The surface this binder covers on a cyanobacterial protein tyrosine phosphatase is made of two helices and a proline-rich loop that leads into one of them. Leucines and prolines offer nonpolar patches, with polar and acidic side chains scattered around them.

The target sequence: MQKILFLCTGNYYRSRFSEYLFNDLASKKGIKWQADSRGLNVDPKSGNVGAISSEVLKTLASLGLQIDSVSLREPMQVKQTDLENATEIIAVDEVAHRPLMQSKFPEWVDKVEYWGVKDLDEHPDQPPLLQLQNNIHLLLEKLD

The starting design, a 63-residue minibinder: QRYLFLSFDMIMYTLRWYIKRGKFEPFFEFAEEADEEAEFTDEERAEFDAILEEGRAAYEAAQ

A model of the two together, with the target as the first chain:
């Protein structure tokens, strides 16, 4: 079982959607990879409501994923051991995440794959969850 | 690469997302692409056509 780690800033929206969608599709396709997710800068004062974005939960449900709300964890800050244990590491927005990687984990900056999926407050041109869905399908084709 | 896999629910989510933000050029472009690639049930077709009309009305109101 190979491990992939999805990173975004807060581990509330983009990386949580990516983790759950990847695991569902990989399982259904028999692809021997498992995802986890972390945040590069988890902020307790973010104003986020609940452990995970309600938009993420609703979108996953519409895609046929069953998420056990009793086991939903809070956002988690990435640690070096998370990076060391991952086979592949993906940060969902290079513009925001390469500087954070450089600051916090400089030896890892060039060992991460970077995407271009902006957060909602950065005025993305397309829905972030649509972009992530497309990227995850392409990723799974590559990993198979 | 184009959108490789779209469910009806993701199509409608995306169209509503564009209307809410006033992004009408991408709304119509995405709707055209979805119409070409998707096979809708009769009920889905009716919902899709309704949101297209909603988008047109919102676009006209924003002029």
């Amino acid at each position: 079982m190979q491990k992939i780690l999805f990173l975004c800033t807060g581990n509330y929206y983009r990386s949580r959607f990516s983790e759950y969608l990847f695991n569902d599709l990989a399982s259904k396709k028999g692809i021997k990879w498992q995802a986890d997710s972390r945040g590069l800068n988890v902020d307790p004062k973010s104003g986020n409501v609940g452990a995970i974005s309600s938009e993420v939960l609703k979108t996953l449900a519409s895609l046929g994923l069953q998420i056990d709300s009793v086991s939903l964890r809070e956002p988690m800050q990435v640690k070096q051991t998370d990076l060391e244990n991952a086979t592949e590491i993906i940060a969902v927005d290079e513009v925001a995440h390469r500087p954070l990687m450089q600051s916090k984990f400089p030896e890892w900056v060039d060992k991460v794959e970077y995407w271009g999926v902006k957060d909602l407050d950065e005025h993305p041109d397309q829905p972030p969850l649509l972009q992530l869905q497309n990227n995850i399908h392409l990723l799974l084709e590559k990993l198979d | 690469q184009r959108y490789l896999f779209l469910s009806f629910d993701m199509i409608m989510y995306t169209l509503r997302w564009y209307i809410k933000r006033g992004k009408f050029e991408p709304f119509f472009e995405f709707a055209e692409e979805a119409d070409e690639e998707a096979e809708f049930t009769d009920e889905e077709r009716a919902e899709f056509d309704a949101i297209l009309e909603e988008g047109r009305a919102a676009y006209e109101a924003a002029q």

At the outset, the binder's first helix supplies most of the contacts. Its Asp9 rests on target Ser62, Met10 lies against target Leu63 and Leu130, and Tyr13, Thr14, Trp17 and Tyr18 gather around target Pro127. The binder's N-terminal loop reaches target His137 and Leu138.

Every structure here is a model, and every effect on binding comes from a calculation rather than an experiment. Each round mutates the parent, meaning the best binder design so far.

Is Thr14Ile beneficial, detrimental or neutral? Strongly detrimental, by prediction. Thr14 sits in the first helix against target Pro127, and with isoleucine there the binder has no reliable placement. Both side chains are beta-branched, so the extra bulk or the missing hydroxyl may be responsible.

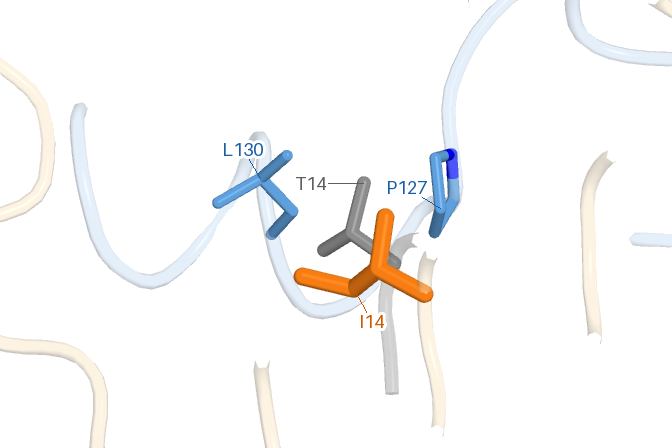
Thr14Ile beside target Pro127 and Leu130, with the old side chain in gray, the new one in orange and target residues in blue. Throughout, dashed lines are the polar contacts of just the one model drawn; a bond that most other predictions lack is treated as absent in the text.

Is the Thr14Arg variant likely to gain or lose affinity? Likely to lose a great deal. Again the model cannot settle on a docked arrangement. With two larger residues of very different chemistry failing, the space beside target Pro127 probably calls for something small.

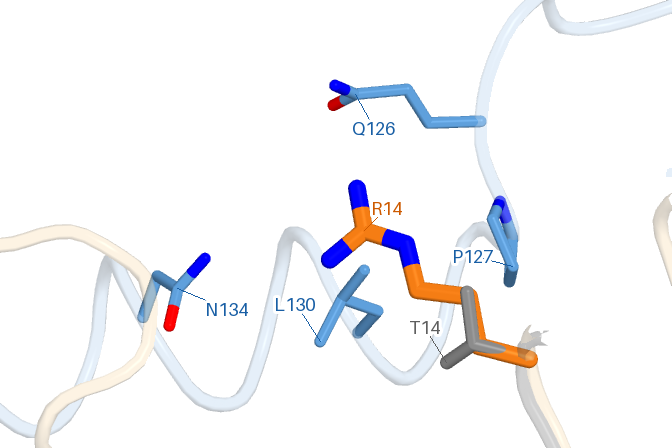
Thr14Arg laid onto the parent's pose, with target Gln126, Pro127, Leu130 and Asn134.

Does Glu37Asp strengthen or weaken the complex? It is predicted to strengthen it, and the variant becomes the parent. This position in the binder's second helix keeps its charge and loses one methylene group. Neither residue makes lasting contact with the target, so the contacts do not explain the gain.

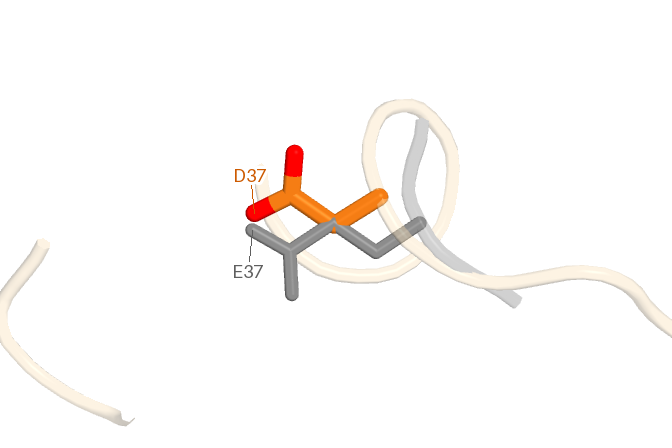
Glu37Asp, with no target residue near enough to draw.

Which label fits Leu4Pro, Trp17Ile and Lys23Val together: beneficial, detrimental or neutral? Detrimental, by a wide computed margin. In the parent, Leu4 touches target Asn134 and Leu138, Trp17 spreads across target Pro124, Gln126, Pro127 and Pro128, and Lys23 grazes the same loop. The variant has no dependable docking. Aromatic rings pack well on prolines, making the lost tryptophan a plausible cause, though this round cannot isolate it.

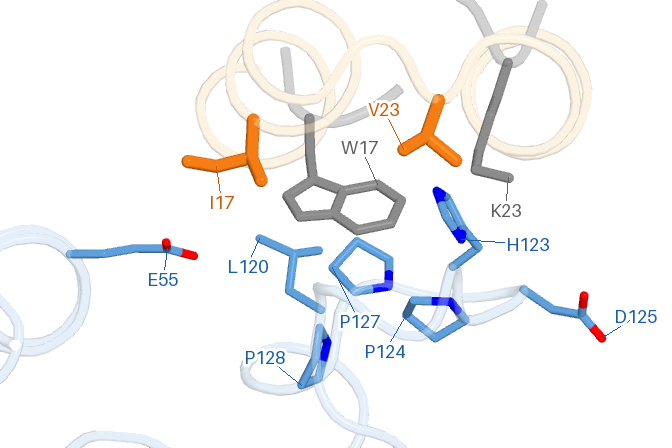
Trp17Ile and Lys23Val, with target residues including Leu120, Pro124, Asp125, Pro127 and Pro128.

Should we expect Lys23Leu to gain or lose affinity? We should expect a loss. In this binder loop, lysine and leucine alike only brush target Pro124 and Asp125. The contacts reveal little, but a positive charge near the aspartate may help even at a distance.

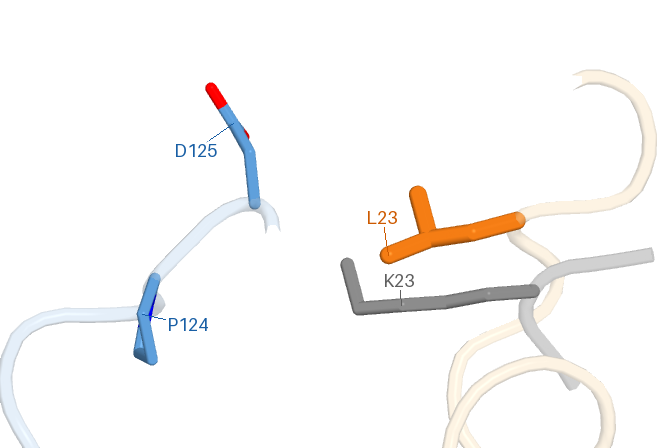
Lys23Leu near target Pro124 and Asp125.

Does Phe5Gln make the complex stronger or weaker? Much weaker, the model predicts. Phe5, in the N-terminal loop, leans on target His137 while its backbone hydrogen-bonds to target Gln133. Glutamine loses that bond and hardly reaches the histidine, and a new contact between binder Leu6 and target Leu130 does not compensate. The ring may be what positions this loop.

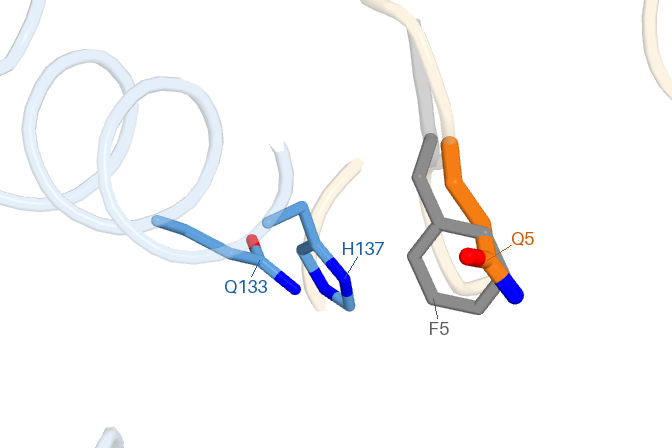
Phe5Gln with target Gln133 and His137.

Is Phe5Leu helpful, harmful or neutral? It is predicted to be very harmful. Leucine still meets target His137, but the backbone bond to target Gln133 goes, as do hydrogen bonds from binder Tyr3 to target Gln126 and from the Leu4 backbone to target Asn134. Being hydrophobic is apparently not enough here.

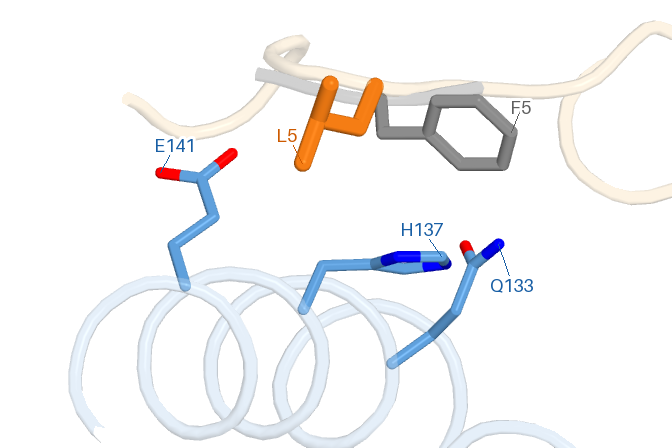
Phe5Leu with target Gln133, His137 and Glu141.

Is Leu4Pro alone likely to raise or lower affinity? Likely neither; predicted affinity holds, and the parent stays. Leu4 lies against target Leu138 and makes a backbone hydrogen bond to target Asn134, whereas proline merely skims Asn134. Binder Trp17 meanwhile picks up target Leu120. This tolerance suggests that the earlier triple mutant suffered mainly from its other changes.

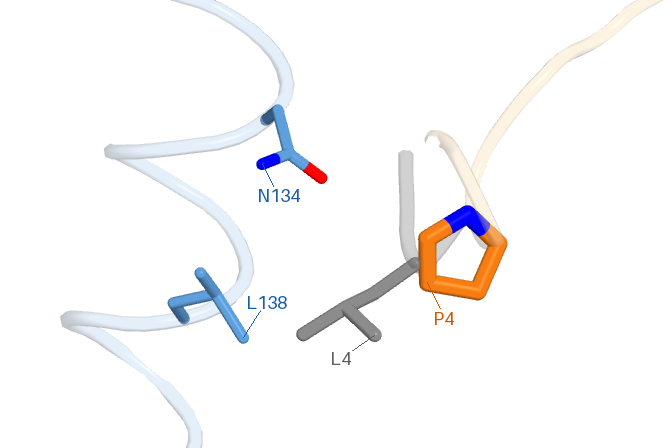
Leu4Pro beside target Asn134 and Leu138.

Does Leu4Tyr strengthen or weaken binding? It weakens it in the model. The backbone bond to target Asn134 survives, but the contact with target Leu138 disappears and binder Tyr3 comes off Asn134. Since proline gives up Leu138 without penalty, the trouble may lie in accommodating a large ring.

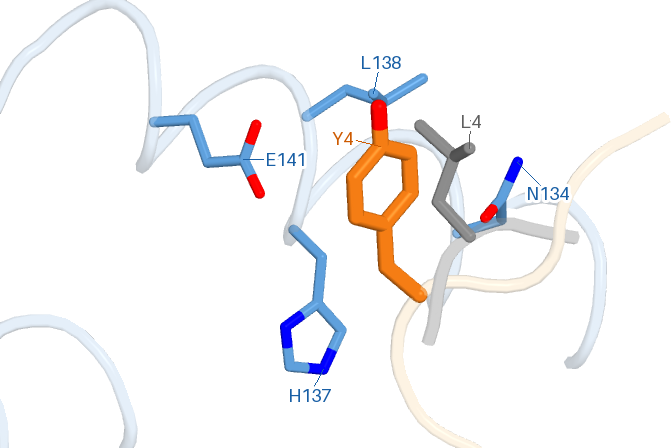
Leu4Tyr with target Asn134, His137, Leu138 and Glu141.

Would you call Tyr13Trp beneficial, detrimental or neutral? The prediction is severely detrimental. Binder Tyr13, on the first helix, hydrogen-bonds to target Glu55 and nestles against that residue, Pro127 and Leu129. Tryptophan leaves no trustworthy bound structure, perhaps because its larger ring fits poorly and lacks the hydroxyl.

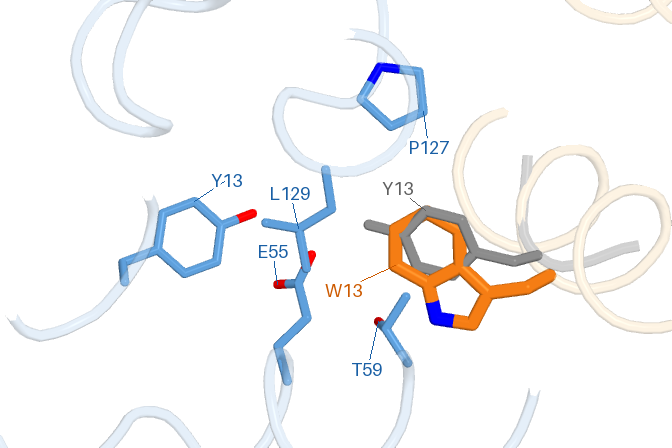
Binder Tyr13Trp with the target's own Tyr13, Glu55, Thr59, Pro127 and Leu129.

Is Tyr13Phe likely to gain or lose affinity? Likely to lose it, though less drastically than tryptophan. The ring still contacts target Glu55 and Pro127, but the hydrogen bond and the contact with target Leu129 are gone. Only the hydroxyl has been removed, which suggests that its bond to the carboxylate matters.

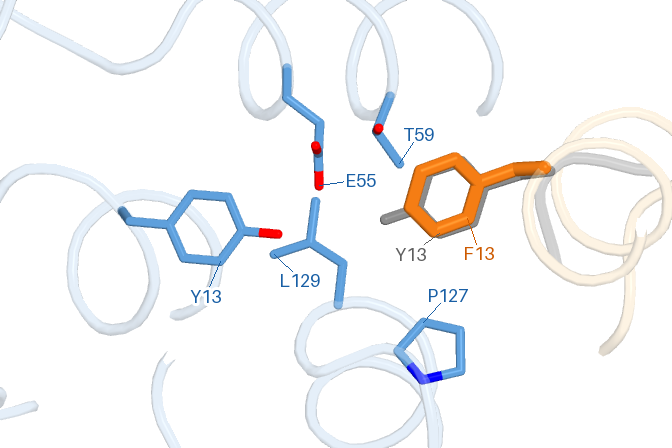
Binder Tyr13Phe with target Tyr13, Glu55, Thr59, Pro127 and Leu129.

Do Phe5Asn, Asp9Leu and Lys23Phe together strengthen or weaken the complex? They are predicted to weaken it. Asn5 keeps the backbone bond to target Gln133 and adds a hydrogen bond to target His137, Leu9 stays on target Ser62, and Phe23 settles against target Asp125. Binder Ser7 also bonds to the Ser62 backbone, while Met10 trades target Leu63 for Thr59 and Leu129. However, Leu4 loses its bond to target Asn134, and binder Tyr13 leaves Leu129. New contacts need not add up to a better interface, and no single mutation can take the blame.

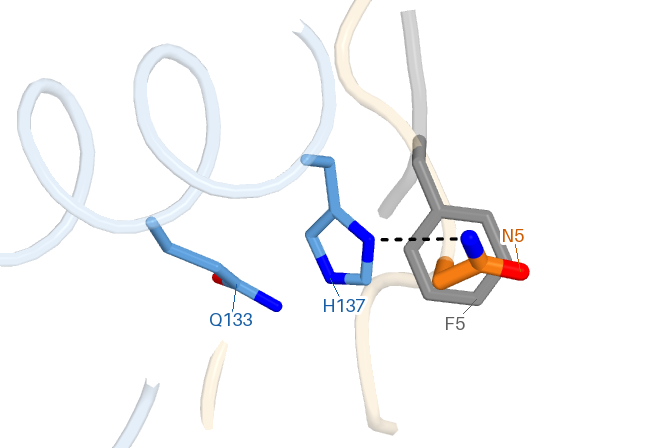
Phe5Asn with target Gln133 and His137.

Is Asp9Pro beneficial, detrimental or neutral? Beneficial, by prediction, and it joins Glu37Asp in the parent. Proline rests on target Ser62 just as aspartate does, and binder Tyr3 loses its contact with target Asn134, so the contacts offer no clear reason. Proline often suits the start of a helix and may steady the backbone here; removing a charge might also help.

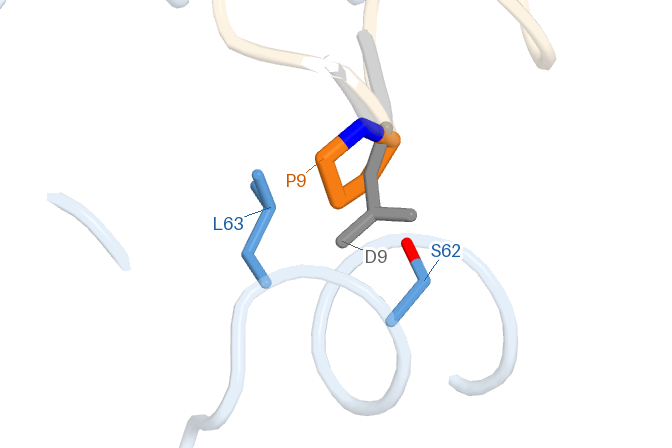
Asp9Pro beside target Ser62 and Leu63.

Should Leu4Thr gain or lose affinity? Probably neither; computed affinity is about level, and the mutation is not kept. Threonine gives up the backbone bond to target Asn134 and the packing against target Leu138, retaining only a glancing touch on Asn134. Once more, leucine's contacts look dispensable.

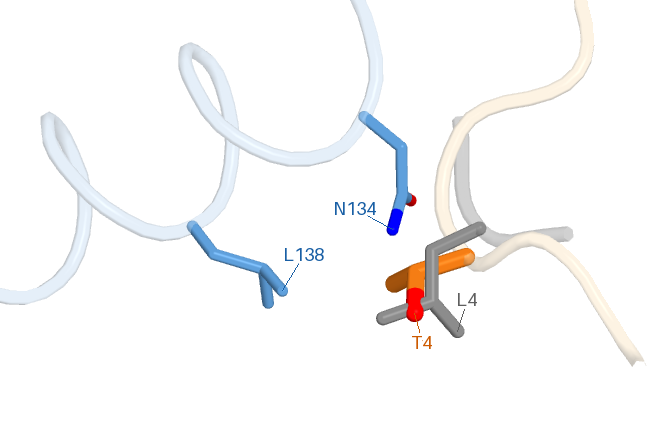
Leu4Thr beside target Asn134 and Leu138.

Do Leu4Pro, Pro26Asn and Asp42Glu make the complex stronger or weaker? Stronger, in the model, and all three carry forward. Pro4 lets go of the target, and position 42 in the third helix has no stable contact before or after. In the second helix, Asn26 hydrogen-bonds to the backbone of target Asp125, where proline had no lasting contact, and binder Lys23 gains a salt bridge to that aspartate. These polar links are a plausible explanation, although the mutations' contributions are not separated.

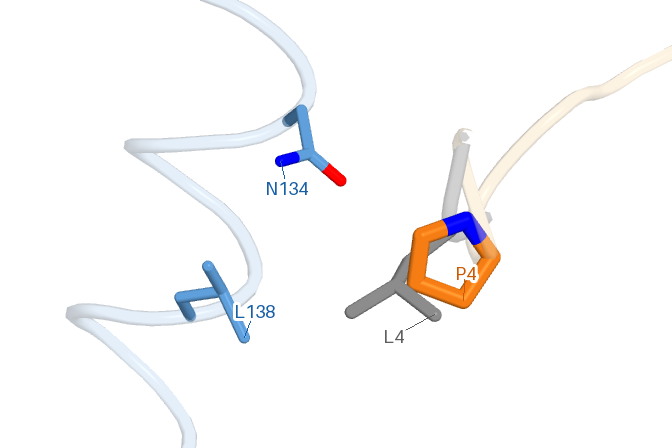
Leu4Pro with target Asn134 and Leu138.

Does Ala38Phe count as beneficial, detrimental or neutral? It is computed to be beneficial and enters the parent. Neither residue at this binder loop position holds on to the target. Elsewhere, binder Tyr18 gains contact with target Gln126 and Thr14 loses contact with target Leu130. The ring may alter the binder's own packing, but that is conjecture.

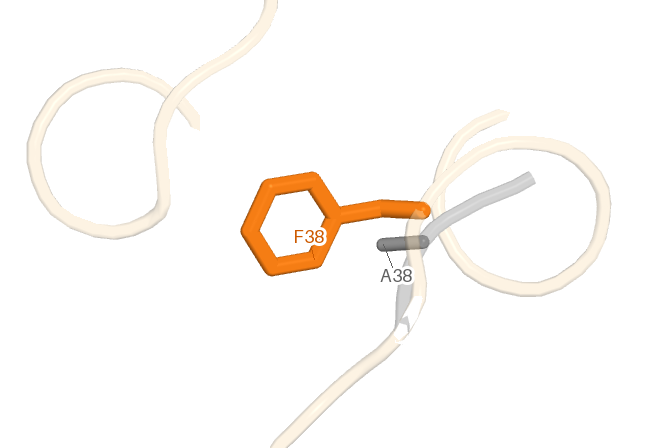
Ala38Phe, with no target residue close enough to show.

Is the Tyr13Asn variant likely to gain or lose affinity? Likely to lose it. Asparagine hydrogen-bonds to target Ser62 but abandons target Glu55, Pro127 and Leu129. Binder Phe5 gains contact with target Asn134 and Tyr18 bonds to the backbone of target Asp125, without making up the difference. The short side chain seems unable to span the site as tyrosine does.

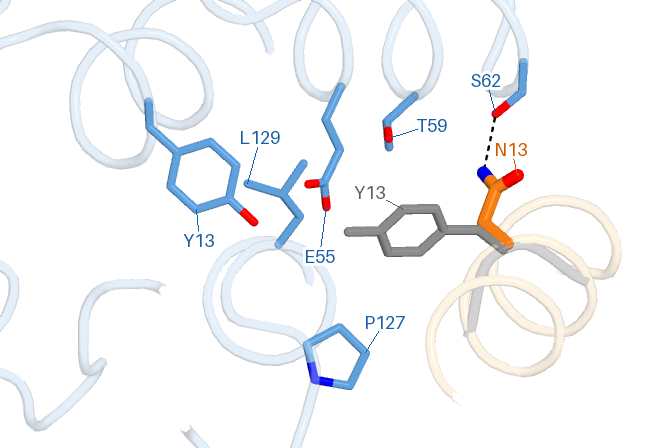
Binder Tyr13Asn with target Tyr13, Glu55, Thr59, Ser62, Pro127 and Leu129.

Do Met10Gln, Tyr13Ile and Arg21Leu, all in the first helix, strengthen or weaken the complex? They are predicted to weaken it greatly. Gln10 retains target Leu130 and Gln133 but loses Leu63. Ile13 forfeits tyrosine's contacts and only grazes target Thr59 and Ser62, and Leu21 loses arginine's faint touch on target Leu120. Binder Tyr3 gains contacts with target Gln126 and Asn134, but Phe5 loses its backbone bond and Trp17 slips off target Pro124 and Pro128. Earlier rounds make the tyrosine replacement a suspect, though the others may contribute.

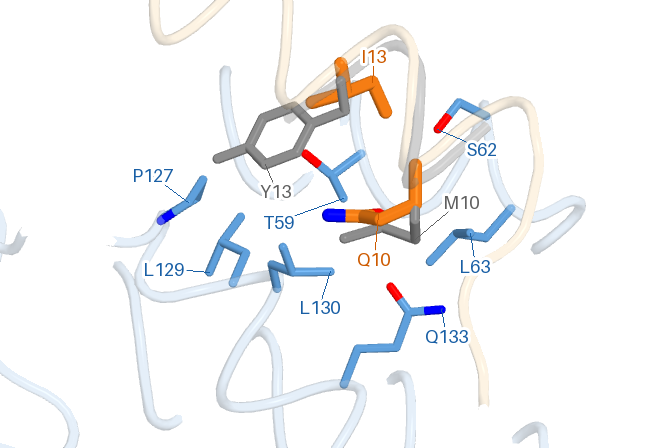
Met10Gln and Tyr13Ile with target Thr59, Ser62, Leu63, Pro127, Leu129, Leu130 and Gln133.

The best design overall carries Leu4Pro, Asp9Pro, Pro26Asn, Glu37Asp, Ala38Phe and Asp42Glu. It is predicted to bind far better than the start, with a confidently modelled interface.

Its sequence: QRYPFLSFPMIMYTLRWYIKRGKFENFFEFAEEADEDFEFTEEERAEFDAILEEGRAAYEAAQ

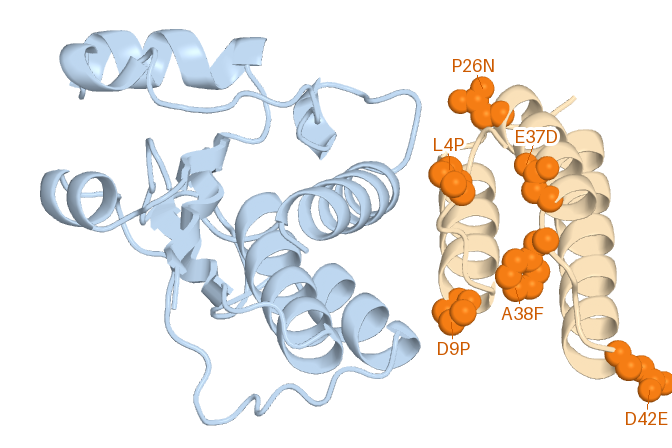
The whole final complex, with the target in pale blue, the binder in pale orange and side chains that differ from the start as orange spheres.

What does this target want from a binder? The predictions favor a helix that surrounds target Pro127 with aromatic rings. Binder Tyr13 supplies both a ring and a hydroxyl for target Glu55, Trp17 and Tyr18 cover the proline-rich loop, and a small Thr14 fits among them. Met10 provides a flexible nonpolar chain for target Leu63 and Leu130, while Phe5 sets its ring against target His137, Leu138 and Glu141 and its backbone against Gln133. The evidence is firmest at positions 5, 13 and 14, since Met10 and Trp17 change only in combinations and Tyr18 is never varied.

Around that core, the predictions favor proline at binder position 9, lysine at 23 and, more tentatively, asparagine at 26, the last two near target Asp125. Asp37 and Phe38 help without steady target contact, and position 4 accepts leucine, proline or threonine. The changes to avoid, on these predictions, are tyrosine at 4, leucine at 23, bulkier residues at 14, and giving up either Phe5 or Tyr13.